The target was the protein component of bacterial ribonuclease P.

Target sequence: MKKAYRVKSDKDFQAIFTEGRSVANRKFVVYSLEKDQSHYRVGLSVGKRLGNAVVRNAIKRKLRHVLMELGPYLGTQDFVVIARKGVEELDYSTMKKNLVHVLKLAKLYQEGSIREKEI

Starting nanobody, numbered sequentially along its chain: QVQLQESGGGLVQPGGSLRLSCAASGLTFSIYSMGWFRQAPGKEREFVAMITSSGSRTDYADSVKGRFTISRDNGKNTVYLQMDSLKPEDTAVYYCAASDIDILGPRSGDLVESWGQGTQVTVSS

All structures here were modelled, and each verdict on binding was a prediction drawn from the modelled interface, not a measurement.

The first mutant was I31R/I101N. In the starting nanobody, I31 in CDR1 lay against the target's K48, and I101 in CDR3 rested on the target's G47 and I82. The pair was predicted to impair binding, so the start remained the working design. The mutant had no reliable pose to inspect. An arginine might have been repelled by the lysine, or an asparagine might have suited a nonpolar spot poorly.

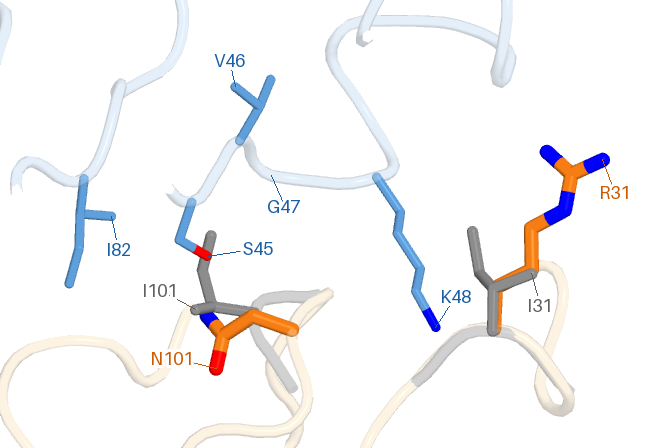
I31R/I101N laid onto the earlier pose near target G47, K48 and I82, with old side chains in gray, new ones in orange and target residues in blue. These views use one predicted model apiece and draw its polar contacts as dashes; the text follows the consensus of the predictions, so the two can differ.

Next came I103L/E113I, both in CDR3. I103 touched the target's F17 and I82, while E113 lay along the target's R49 and formed a salt bridge with it. This mutant came out far ahead in the prediction and became the working design. L103 stayed on target F17 but left I82, and I113 kept the contact with target R49 without the salt bridge. Leucine may have fitted the aromatic ring better, or isoleucine may have suited the hydrocarbon stretch of the arginine. Because the edits came together, neither could take the credit alone.

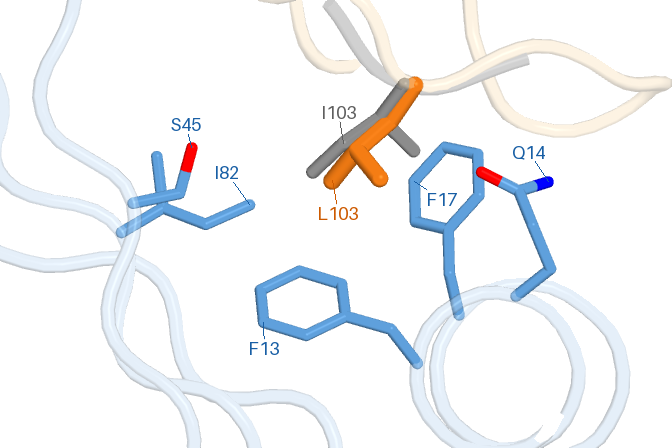
I103L among target F13, Q14, F17 and I82.

I101L/I113K changed the CDR3 isoleucines that met target G47 and I82 in one case and target R49 in the other. Predicted binding fell sharply, and both edits were dropped. No dependable pose emerged. The lysine would probably have put like charges together, and leucine, though as hydrophobic as isoleucine, branches at a different carbon and may have fitted less well.

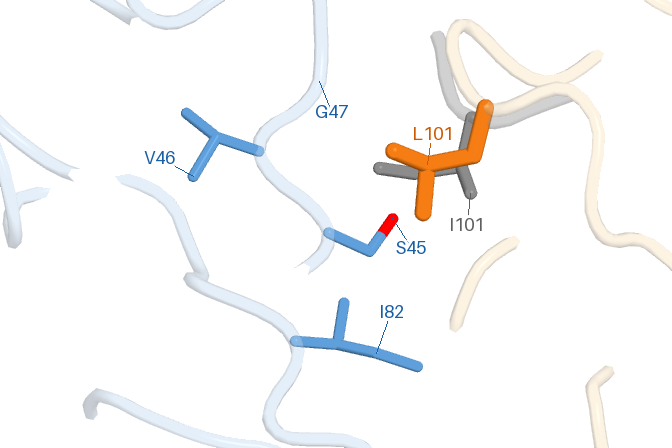
I101L beside target S45, V46, G47 and I82.

In L111I/I113L, the old CDR3 residues were L111, against target F17 and I82, and I113, against target R49. The prediction was essentially unchanged, and the working design stayed as it was. I111 kept target F17 but lost I82, while L113 still leaned on target R49. Both positions seemed to tolerate a change of shape between similar aliphatic side chains.

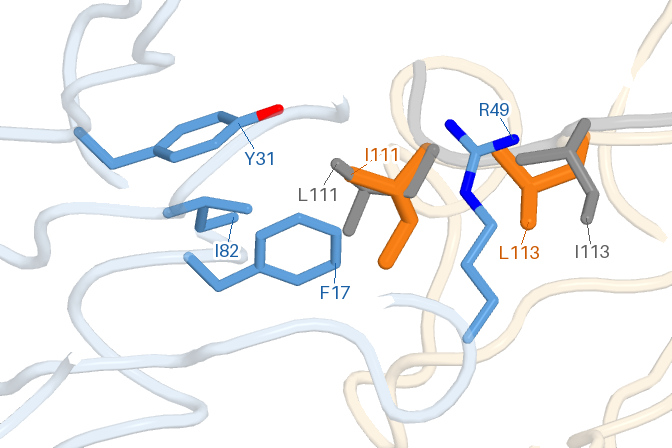
L111I/I113L with target F17, Y31, R49 and I82.

The mutant I101L/L103N replaced the isoleucine on target G47 and I82 and the leucine on target F17. It came out far behind in the prediction and was set aside. It could not be placed with confidence, but a small amide would plausibly cover a phenyl ring less well than leucine. I101L had now appeared in two large setbacks, though never alone.

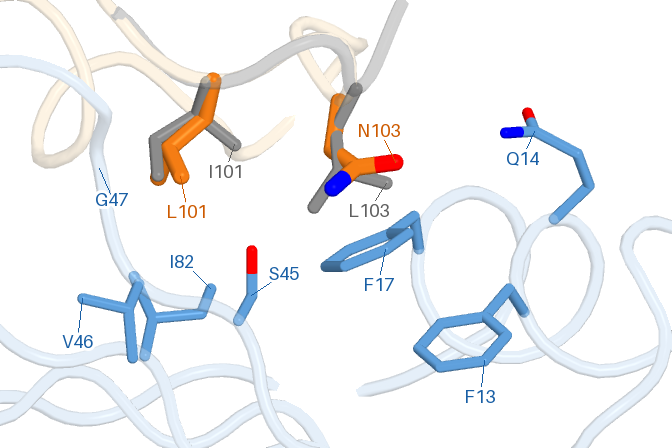
I101L/L103N near target F13, F17, G47 and I82.

I101S/I113Q put polar residues where the binder's isoleucines had touched target G47, I82 and R49. These edits were predicted to impair binding and were not kept. S101 only grazed target S45, having lost G47 and I82, whereas Q113 still lay against target R49. The lost nonpolar contact at binder position 101 looked like the likelier cause.

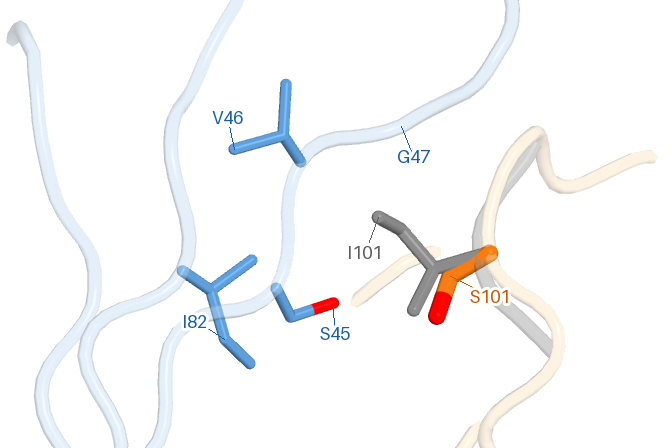
I101S alongside target S45, G47 and I82.

Then came S53G/R107L. S53, in CDR2, made a hydrogen bond to target K48. R107, in CDR3, hydrogen-bonded to the target backbone at F17, T18 and G20, as well as to target S22, and lay against target F17, T18 and Y31. The prediction put this mutant far behind the working design, which was retained. There was no trustworthy pose. Leucine cannot donate hydrogen bonds from its side chain as arginine does, so the loss of that network was a reasonable suspect, although the glycine may have contributed.

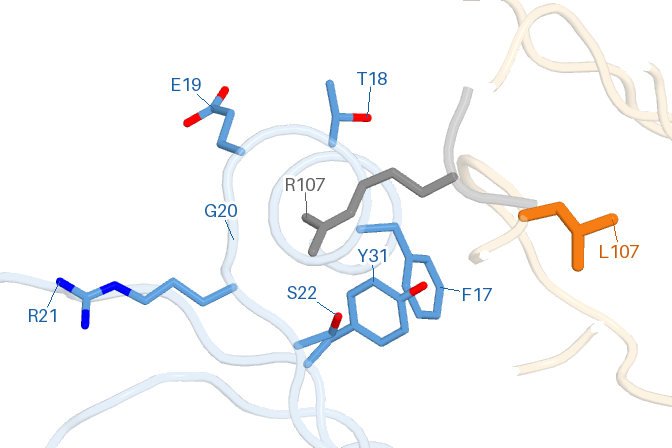
R107L with target F17, T18, G20, S22 and Y31.

S108F/I113D altered a CDR3 serine that only brushed target F17, along with the isoleucine on target R49. Binding was predicted to suffer, and neither edit went forward. F108, for all its size, still hardly reached target F17. D113 contacted target R49 and formed a salt bridge with it. For the second time, the design with an acid at binder position 113 was the less favored of a pair, perhaps because that salt bridge did not repay the cost of taking water away from the charges. Both comparisons included another edit, however.

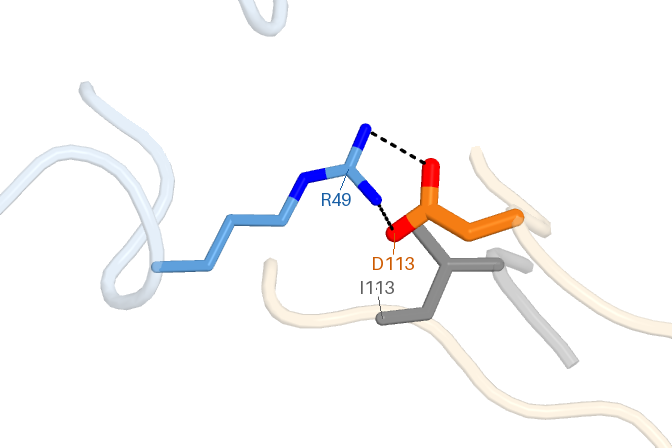
I113D next to target R49.

D100Y/R107D changed the binder's arginine on target F17 to G20 together with D100, also in CDR3. That aspartate nestled against target G47, K48 and R49. It made a main-chain hydrogen bond with K48, further hydrogen bonds to the backbone of K48 and R49, and a salt bridge with R49. The edits were predicted to impair binding severely and were discarded. No convincing pose was found, presumably because two hydrogen-bonding anchors had been removed at once.

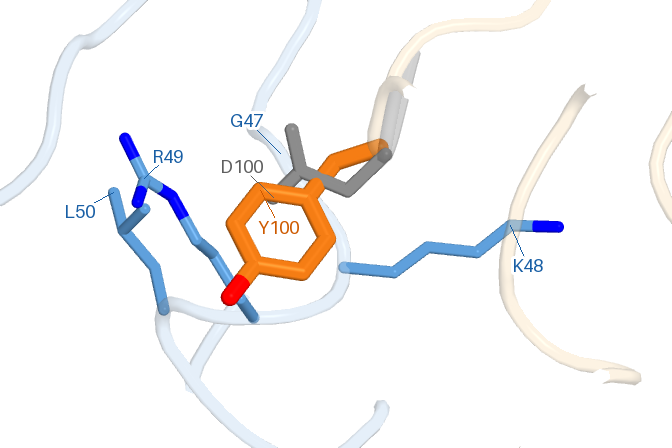
D100Y laid onto the earlier pose by target G47, K48, R49 and L50.

In Y32E/V112A, the CDR1 tyrosine had only skimmed target R49, and the CDR3 valine had no lasting contact with the target. The mutant came out ahead in the prediction, and both edits entered the working design. E32 lay against target K48 and formed a salt bridge with it, while A112 still made no steady contact. Nearby, binder F29 settled onto target K48 and R49, and binder S30 gained a hydrogen bond to K48. In exchange, binder I31 and S53 let go of K48, and I101 left target G47. The new acid probably helped gather CDR1 around the lysine, though an indirect effect of the alanine could not be excluded.

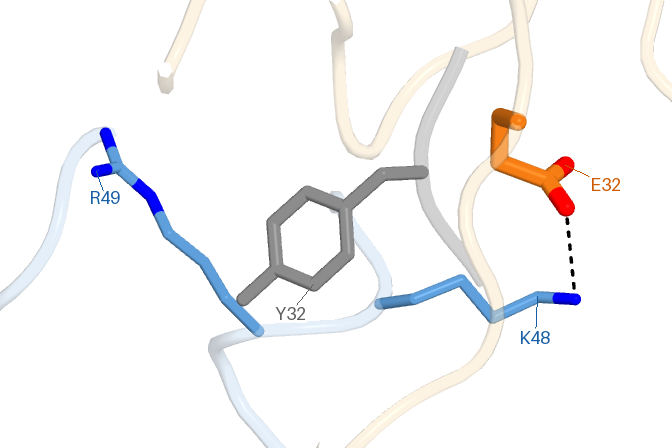
Y32E with target K48 and R49.

D100R/I113T replaced the aspartate that held the target's G47 to R49 loop and the isoleucine beside target R49. A large loss of binding was predicted, so the working design stood. With no reliable pose, the reason had to be inferred: arginine would bring positive charge to an already basic loop, and could not accept hydrogen bonds as the carboxylate did.

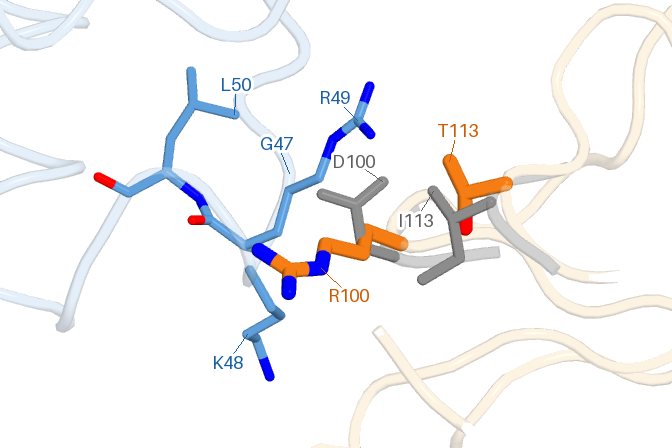
D100R/I113T laid onto the earlier pose near target G47 to L50.

F29Y/D100Y paired an edit at the same loop-holding aspartate with one at the CDR1 phenylalanine resting on target K48 and R49. This mutant trailed far behind in the prediction and was dropped. It too lacked a credible pose. The added hydroxyl at binder position 29 could not be judged separately, but the result suggested that even an uncharged substitute for D100 was costly.

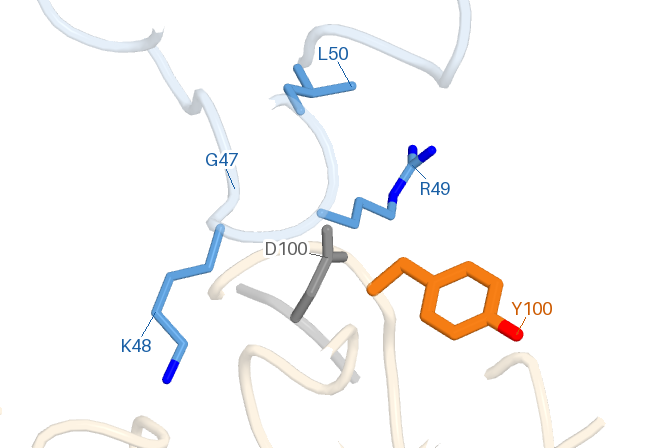
D100Y beside target G47, K48, R49 and L50.

E32Y/D100G removed the binder's acids that bridged to target K48 and R49, respectively. The pair was predicted to impair binding greatly, and the working design kept both acids. Again no pose could be trusted. Tyrosine at binder position 32 had been compatible with a defined pose earlier, which pointed toward the glycine. Since glycine adds no bulk, the common problem at position 100 was probably the missing carboxylate.

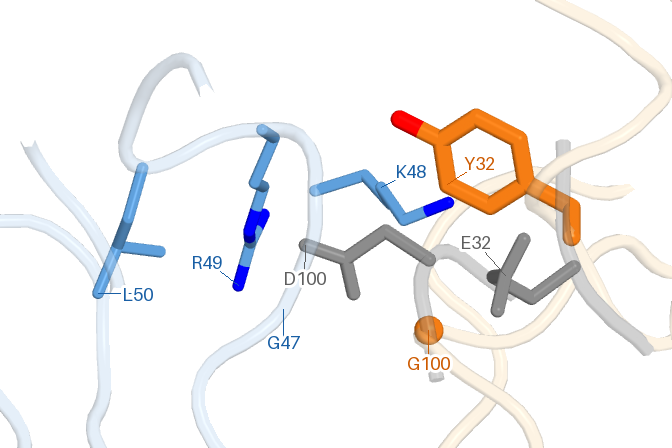
E32Y/D100G laid onto the earlier pose at target G47 to L50.

S108M/D110E changed two CDR3 residues, the serine at the edge of target F17 and an aspartate with no steady target contact. This was predicted to improve binding, and the mutant became the working design. M108 now pressed against target F17, E110 made no stable contact, and binder L103 gained a contact with target Q14. A flexible methionine may have reached the ring where serine was too short and phenylalanine too rigid, although the share due to E110 remained unknown.

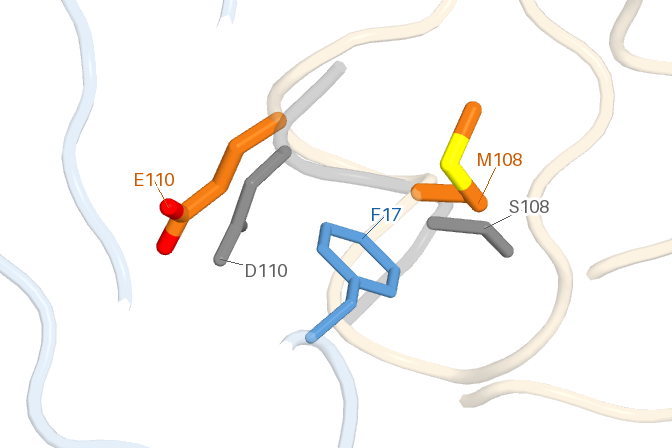
S108M/D110E with target F17.

S30L/L103V replaced the CDR1 serine hydrogen-bonded to target K48 and the CDR3 leucine that by now lay across target F13, Q14 and F17. In the prediction it fell far behind, and it was not adopted. The pose shifted. L30 touched target K48 without the hydrogen bond, and V103 sat on target F17, Y31 and I82. Binder R107 gained contacts with target S22, but binder F29 came off target K48 and R49, and binder L104 lost its backbone hydrogen bond to target Q14. Valine, like the original isoleucine, branches close to the backbone, and both contacted I82, so leucine's shape may have better suited the target's helix. The lost serine hydrogen bond could also have mattered.

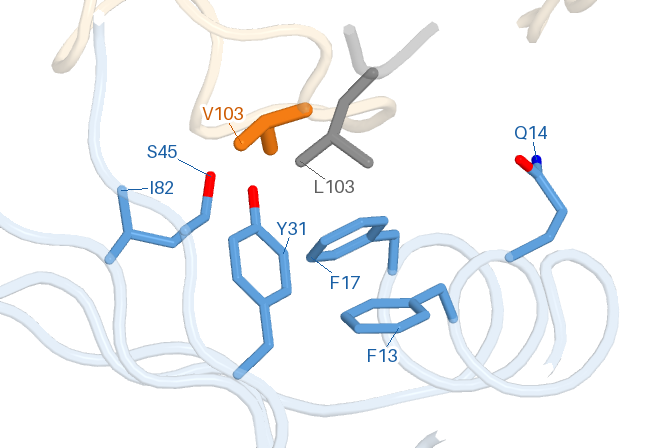
L103V among target F13, Q14, F17, Y31 and I82.

The best design overall therefore carried Y32E/I103L/S108M/D110E/V112A/E113I. It came out far ahead of the start in the prediction, with a confidently modelled interface.

Final sequence: QVQLQESGGGLVQPGGSLRLSCAASGLTFSIESMGWFRQAPGKEREFVAMITSSGSRTDYADSVKGRFTISRDNGKNTVYLQMDSLKPEDTAVYYCAASDIDLLGPRMGELAISWGQGTQVTVSS

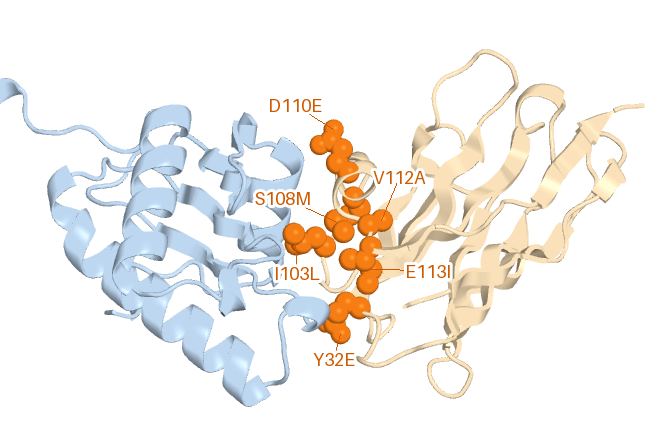
The whole final complex, with the target in pale blue, the binder in pale orange and the side chains that differ from the start as orange spheres.

Taken together, the predictions favored a binder that met the target's basic K48 and R49 loop with well-placed acids: D100 for the backbone and R49, and E32 for K48. Binder F29 and S30 supported them, and an aliphatic residue at 113, isoleucine or leucine, lay along target R49. Around target F17, they favored nonpolar side chains, with leucine at binder position 103, methionine at 108 and leucine or isoleucine at 111. Binder I101 covered target I82, and R107 hydrogen-bonded to the target backbone at the end of the helix.

The predictions went against every mutant that replaced the binder's D100, I101 or R107. They also disfavored those that put positive charge near the basic loop, a polar or beta-branched residue at 103, or an acid at 113, even though that acid formed a salt bridge. All edits were made in pairs, so each of these preferences remained an inference.